The target is the phosphocarrier protein HPr.

Target sequence: MYEIKDPLGLHARPSSVIFMEARKYSCSIEAQWESDKADCKSLLAIMGLGAKRGSIIRFRFDGEDEDAAVTGLRTVLEEM

Starting antibody Fv, numbered sequentially along each chain: VH: QVQLVQSGAEVKKPGESVKVSCKASGYTFTTYSNHWVRQAPGQGLEWMGWILTLVGYAQYNEKFKGRVTITADKSTSTAYMELSSLRSEDTAVYYCARERLIDYYWGQGTTVTVSS VL: DIQMTQSPSSLSASVGDRVTITCKASQNINEFLAWYQQKPGKAPKLLISSADILQSGVPSRFSGSGSGTDFTLTISSLQPEDFATYFCQQLSSAPFTFGQGTKVEIK

Co-folded model of the target and the binder:
Amino acid sequence: MYEIKDPLGLHARPSSVIFMEARKYSCSIEAQWESDKADCKSLLAIMGLGAKRGSIIRFRFDGEDEDAAVTGLRTVLEEM
Amino acid sequence: QVQLVQSGAEVKKPGESVKVSCKASGYTFTTYSNHWVRQAPGQGLEWMGWILTLVGYAQYNEKFKGRVTITADKSTSTAYMELSSLRSEDTAVYYCARERLIDYYWGQGTTVTVSS
Amino acid sequence: DIQMTQSPSSLSASVGDRVTITCKASQNINEFLAWYQQKPGKAPKLLISSADILQSGVPSRFSGSGSGTDFTLTISSLQPEDFATYFCQQLSSAPFTFGQGTKVEIK
Repeated sequence: MYEIKDPLGLHARPSSVIFMEARKYSCSIEAQWESDKADCKSLLAIMGLGAKRGSIIRFRFDGEDEDAAVTGLRTVLEEM
Repeated sequence: QVQLVQSGAEVKKPGESVKVSCKASGYTFTTYSNHWVRQAPGQGLEWMGWILTLVGYAQYNEKFKGRVTITADKSTSTAYMELSSLRSEDTAVYYCARERLIDYYWGQGTTVTVSS
Repeated sequence: DIQMTQSPSSLSASVGDRVTITCKASQNINEFLAWYQQKPGKAPKLLISSADILQSGVPSRFSGSGSGTDFTLTISSLQPEDFATYFCQQLSSAPFTFGQGTKVEIK
């Protein structure tokens, strides 16, 4: 189980980036902005967070491939 | 310039295994996923699996369950696909492709022929 | 597994024709669909990502549209180099399946 702190808001389509990468993994992936939470395997849920440029988004991973999911998501978000 | 250069054509007998290599150059290997896709003669494309090259996590199409292994060697920037227990219907061109956020670049393909 | 069905399976057209190819997913894939062109003996070439994003170096006569389950690739004025087979691929959920292909032949 992991928490990742990653500022978002510099990319035109951050919700799509999170969704496209998260769907590759079997573990659960939850994004949190302040008190709001979203299942990263639901594009609509991620879009509903309302996070903006400069937001700090935390991710919770839970499942067998959680370490791979952490690495994969960091790679796409940091390379953006 | 980006290149994916695959190993040469292979002729195999049923029951044998084949291992195809895919050497990457012109980009940072560990920041892309690698996918493997095959195409039987006169047929469509079939997704076989993918690997997260940085850590070696792979996921497979269940159709190939237990017969396919995908690996990556970061030191040589090379991905591999091994298919075991070959059958005549495994005769196909095997492609590697790098991918990031639906941005695909394909290797030239490797022909594998399985015949008695 | 998500089934991808292309229509038509083949078509004959003349240079200058407008060509439309459709792809239907068995369930919602949002915008996560790619279009490829493949010529005999060659690897597939990515034309369009995310349903409607034209790839660098691809002529503007190619366009894509759609979301959800119904997608269209359009060639506004067919050129001699466009005679090829075209495939869609869904990228929403593994296994990342392809349509069966549409062969565009010269009339």

All structures and binding outcomes here are predictions drawn from modelled interfaces, and none has been measured.

The first variant combines VH E99->Q and VH I102->P in CDR-H3, and predicted binding is far weaker. In the starting design, VH E99 forms a salt bridge with target K24 and VH I102 packs against target M20. Glutamine removes the charge and proline constrains the loop, so either could be responsible. The variant cannot be placed reliably on HPr, and both mutations are dropped.

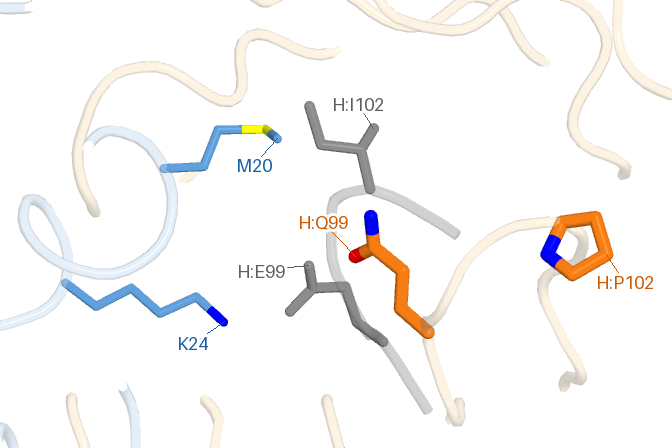
VH E99->Q and I102->P overlaid on the earlier pose near target M20 and K24, with old side chains gray, new ones orange and target residues blue. Each close-up shows one of several predicted models, with close polar atoms joined by dashes; the text counts only contacts that most of the models share.

With VH I102->M and, in CDR-L1, VL N30->D, the modelled interface improves. The methionine keeps the contact with target M20 and also reaches R23, plausibly because it is longer and more flexible than isoleucine. VL N30 only grazes target F19 and L43, and the aspartate has no stable contact. The visible gain is at the methionine, but the two mutations are not tested separately, and both are carried forward.

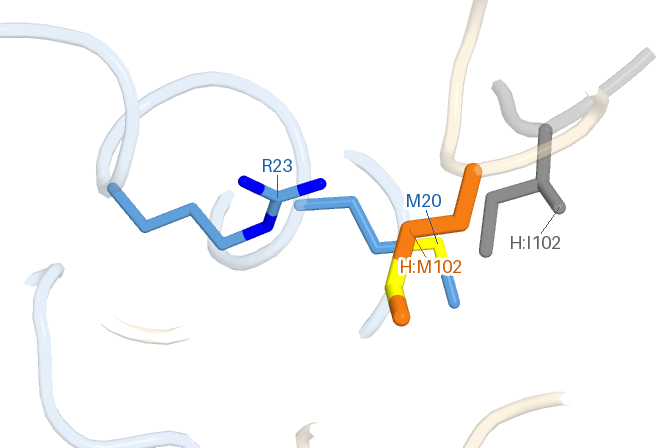
VH I102->M beside target M20 and R23.

VH L52->N, alone in CDR-H2, gives a better predicted binder. The leucine lies against target A68, T71 and G72, whereas the asparagine gives up that packing and hydrogen-bonds to target Y25. A small polar group that finds a partner appears to be worth more here than a hydrophobic contact. The mutation joins the best design so far.

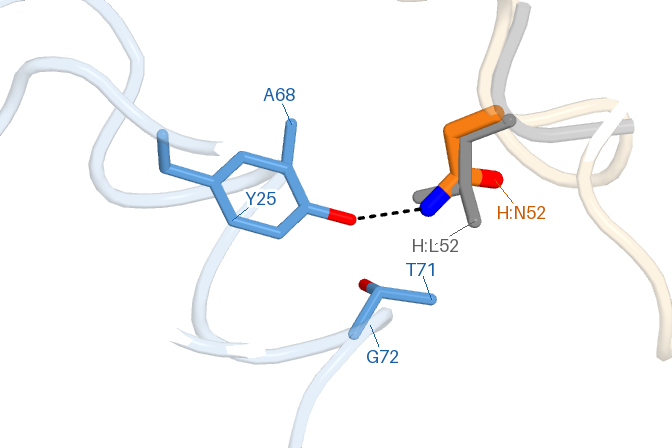
VH L52->N among target Y25, A68, T71 and G72.

Predicted affinity decreases with VL S92->L in CDR-L3. The serine makes only glancing contact with target F19 and R23, while the leucine packs against F19 and hydrogen-bonds to R23 through its backbone. These added contacts do not explain the decline, and the serine stays.

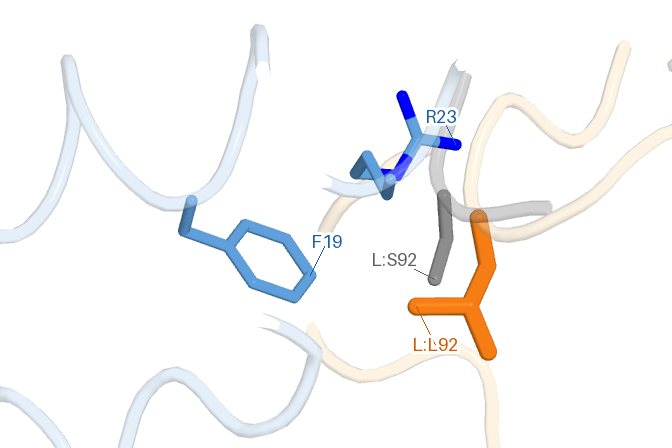
VL S92->L next to target F19 and R23.

A variant carrying VH T31->K and S33->D in CDR-H1, VH R100->P in CDR-H3 and VL S92->F underperforms badly in silico. Beforehand, VH T31 rests on target T75, VH S33 hydrogen-bonds to target K24, VH R100 forms a salt bridge with target E79, and VL S92 brushes target F19 and R23. Proline cannot replace the arginine's charge pairing, but with several mutations and no dependable pose, the cause stays open. None is kept.

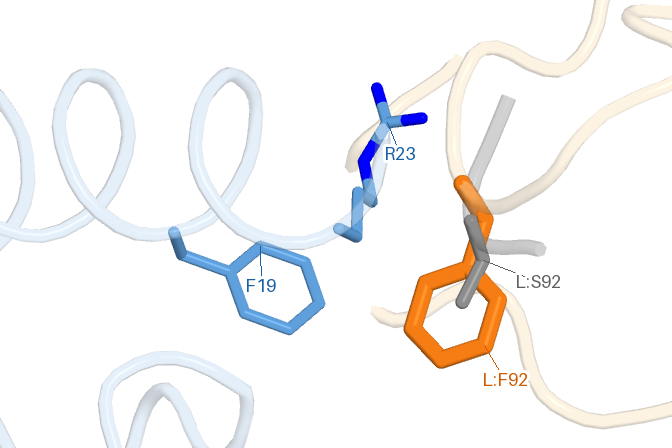
VL S92->F with target F19 and R23.

VH V55->W in CDR-H2, together with VH E99->W, makes predicted binding much weaker. The valine had packed against target A68 and T71, and the glutamate had paired with target K24. Two bulky rings may not fit, and the salt bridge is no longer possible. No convincing pose emerges to separate these explanations, and the pair is discarded.

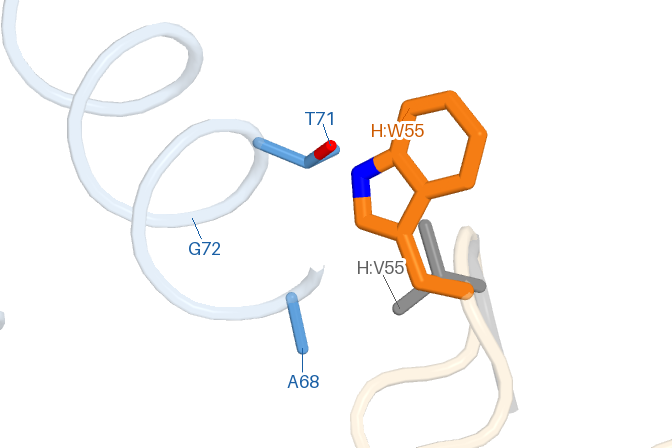
VH V55->W overlaid on the earlier pose beside target A68, T71 and G72.

The modelled interface deteriorates when VH T31->R is paired with the reversion VH N52->L. The arginine trades threonine's contact with target T75 for packing and a salt bridge with E79. The leucine returns to target A68, T71 and G72, giving up the hydrogen bond to Y25. Elsewhere, VH R100 gains contact with target V76 and VL F32 loses target L43. The result agrees with the earlier preference for asparagine, though it leaves the arginine's own effect unknown. Neither mutation is retained.

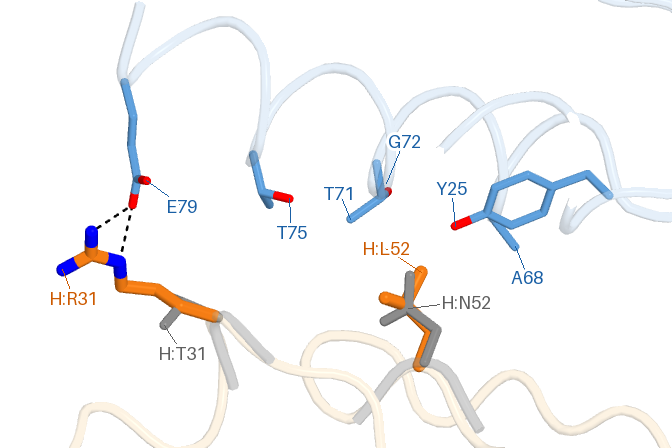
VH N52->L and T31->R with target Y25, A68, T71, G72, T75 and E79.

Combining VH R100->F and L101->G in CDR-H3 with VL F32->Y in CDR-L1 and VL L91->E in CDR-L3 yields a much poorer predicted binder. The phenylalanine packs on target V17, V76 and E79 but cannot form the salt bridge. Glycine leaves little of leucine's contact with target V17, M20 and V76. The tyrosine keeps target F19 and L43 and hydrogen-bonds to the L43 backbone, but loses M20. VL position 91 retains its backbone bond to target R23, while VH E99 ends up close to the like-charged target E21. Thinner coverage of M20 and poorer charge pairing probably both contribute, and the set is dropped.

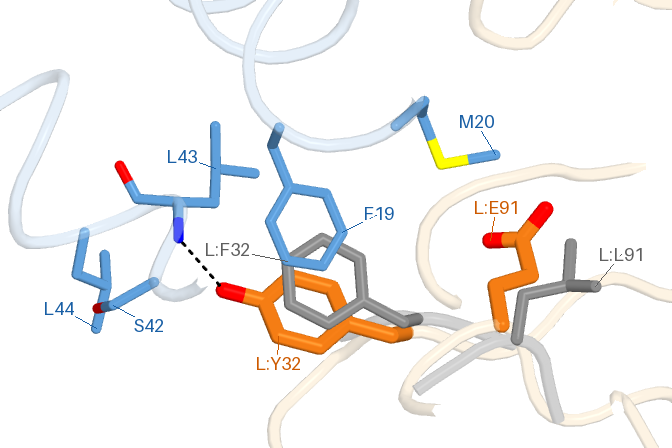
VL F32->Y and L91->E, with the old binder overlaid on the new pose, near target F19, M20, S42, L43 and L44.

Predicted affinity increases with VH V55->T and VL F32->L. The pose shifts, and the threonine, similar in size to valine but more polar, sits against target Y25 and D65 instead of A68 and T71. The leucine holds target F19 and M20 without reaching L43. VH W50 gains target R23 and loses Y25, and VH Y57 gains target K24. VH N52 now hydrogen-bonds to the target K24 backbone instead of Y25, while VH S33 loses its bond to K24. The benefit may lie in this reseating as a whole, and both mutations are adopted.

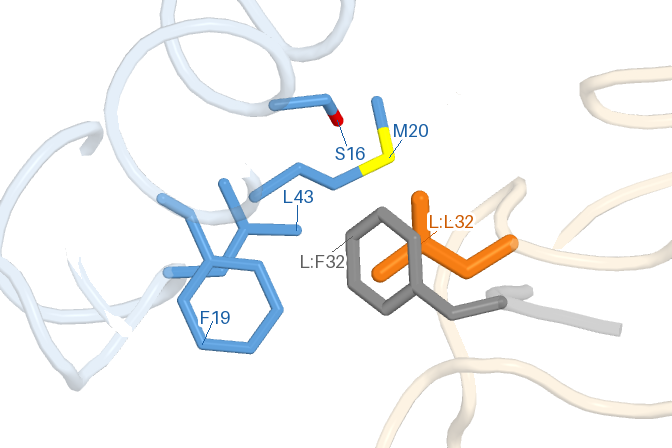
VL F32->L beside target S16, F19, M20 and L43.

VL S92->I leaves predicted binding essentially unchanged. Isoleucine preserves the backbone hydrogen bond to target R23 and adds packing against F19. As with leucine, touching this aromatic ring brings no evident benefit by itself, and the best design so far keeps its serine.

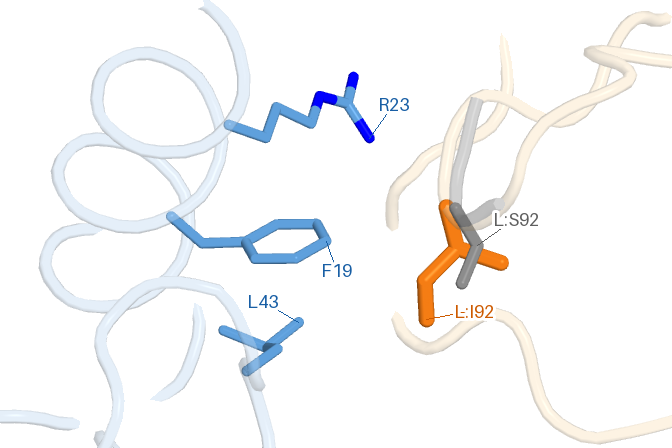
VL S92->I near target F19, R23 and L43.

When VH S33->D accompanies VL S92->I, the modelled interface deteriorates sharply. VH S33 has only a faint contact with target K24. The aspartate forms a salt bridge there, but also lies near the negatively charged target E21. The isoleucine keeps the backbone bond to target R23 and packs against that residue. In the shifted pose, VH Y57 gains target A68 and VH E99 pairs with K24, but the contacts of VH W50 with R23, VH N52 with the K24 backbone and VH T55 with Y25 disappear. Since isoleucine alone is neutral, the aspartate is the likely cause, perhaps through repulsion. The variant is set aside.

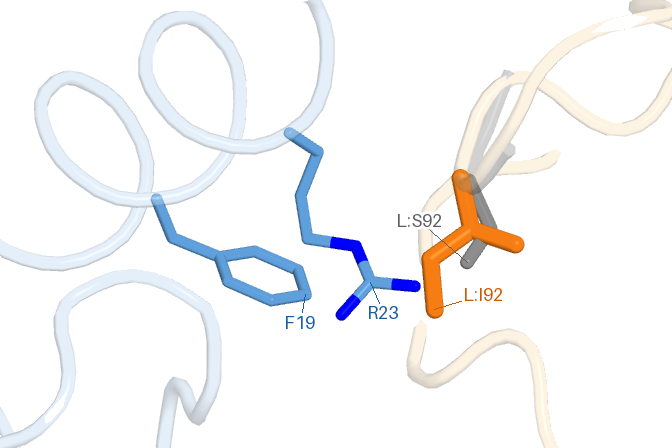
VL S92->I, with the old binder overlaid on the new pose, beside target F19 and R23.

VH S33->D with VL E31->D in CDR-L1 is a far poorer predicted binder. The VH aspartate again pairs with target K24 while sitting near E21. The shorter VL side chain loses glutamate's salt bridge to target R13 and finds no lasting partner. The pose moves, and the same three CDR-H2 contacts vanish, replaced by VH W50 on target Y25, VH T55 on T71 and VH Y57 on D65. The repeated pattern points to VH D33, and neither mutation is taken up.

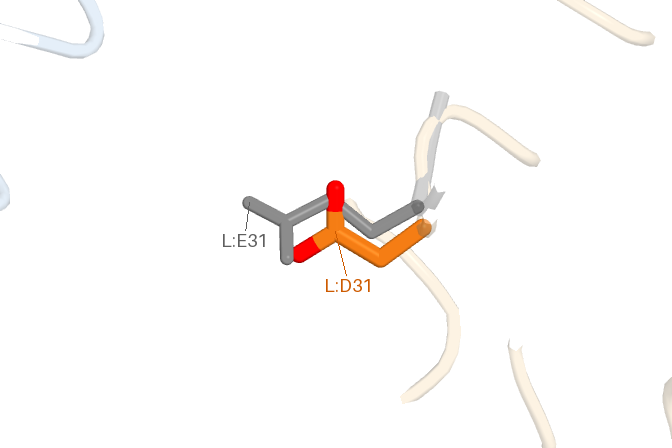
VL E31->D, with the old binder overlaid on the new pose and no target residue close enough to draw.

Predicted binding is far weaker for VH R100->L combined with VL E31->L and, in CDR-L3, VL L91->Y and F96->L. The first two remove the charges that pair with target E79 and R13. The others alter the neighbours of target R23, which VL L91 binds through its backbone and VL F96 packs against. Losing both salt bridges is a plausible cause, but the pose is too uncertain to tell, and all four are dropped.

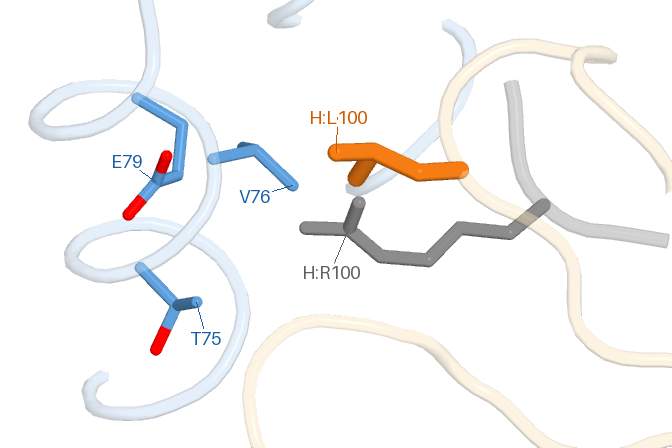
VH R100->L near target T75, V76 and E79.

The variant with VH Y57->L in CDR-H2, VL I53->Y in CDR-L2, VL L91->W and VL F96->D strongly underperforms in silico. Leucine keeps tyrosine's contacts with target Y25 and S26 but loses K24. VL position 53 merely skims target R13 either way, and the tryptophan preserves the backbone bond to target R23. The aspartate replaces aromatic packing on R23 with a salt bridge, while VL S92 loses its backbone bond to R23 and VL L32 gains target L43. This suggests that charge pairing does not make up for the lost packing and hydrogen bond, although no mutation is isolated. None is carried forward.

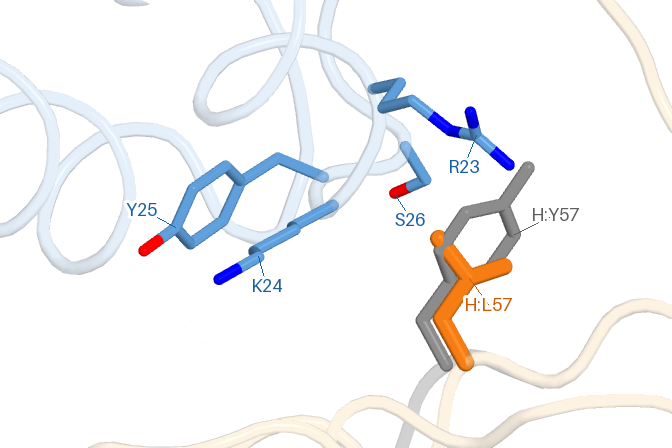
VH Y57->L beside target R23, K24, Y25 and S26.

With VH T31->M, VH Y104->L in CDR-H3, VL E31->D and VL S92->I, predicted binding is stronger. The methionine lightly touches target K24 and T75, where threonine touched only K24. VH position 104 has no stable target contact before or after. The aspartate gives up the salt bridge to target R13 and just brushes S16, so that bridge appears dispensable. The isoleucine packs on target F19 and keeps the backbone bond to R23, as it did when it was neutral alone. The contacts do not account for the gain, and all four mutations are kept.

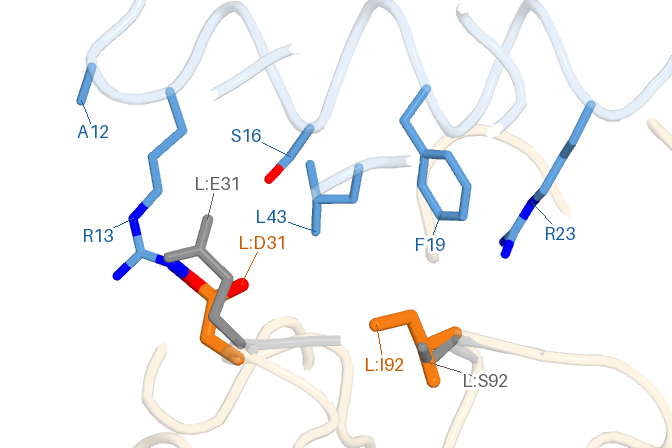
VL S92->I and E31->D with target A12, R13, S16, F19, R23 and L43.

This variant is the best overall, a far better predicted binder than the start, with a confidently modelled interface. It carries VH T31->M, L52->N, V55->T, I102->M and Y104->L, and VL N30->D, E31->D, F32->L and S92->I.

Final sequences: VH: QVQLVQSGAEVKKPGESVKVSCKASGYTFTMYSNHWVRQAPGQGLEWMGWINTLTGYAQYNEKFKGRVTITADKSTSTAYMELSSLRSEDTAVYYCARERLMDLYWGQGTTVTVSS VL: DIQMTQSPSSLSASVGDRVTITCKASQNIDDLLAWYQQKPGKAPKLLISSADILQSGVPSRFSGSGSGTDFTLTISSLQPEDFATYFCQQLISAPFTFGQGTKVEIK

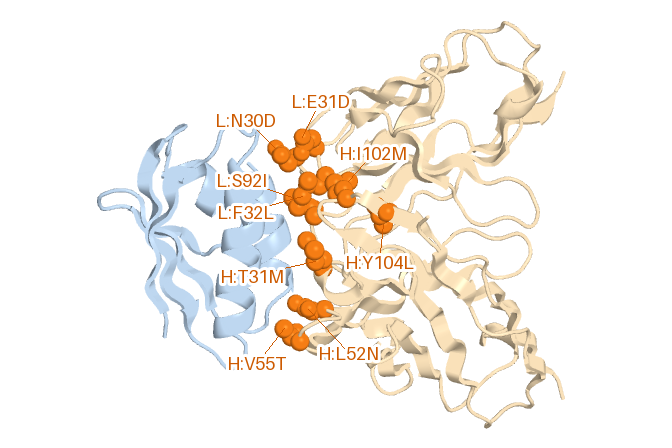
The whole final complex, with the target pale blue, the binder pale orange and side chains that differ from the start as orange spheres.

The predictions favor a binder that covers the target helix from V17 to K24 and the loop that follows. Hydrophobic side chains at VH L101, VH M102 and VL L32 cover target V17, F19 and M20, with VL I92 also on F19 and VL D30 against L43 at the edge. Target R23 is held by aromatic rings at VH W50 and VL F96 and by the backbone of VL positions 91 and 92. Around target K24, Y25, S26 and D65, the favored residues are the small polar VH N52 and T55 and the aromatic VH Y57. A positive charge at VH R100 pairs with target E79, and every variant lacking it fares much worse in silico, though always alongside other mutations.

The predictions argue against aspartate at VH 33 near target E21, and against leucine at VH 52 or VL 92. Prolines or a glycine in CDR-H3, and replacements of VH E99, also appear only in much poorer predicted binders, although their individual effects are unresolved. New salt bridges to target K24, R23 or E79 never bring a predicted gain when other contacts are given up along the way.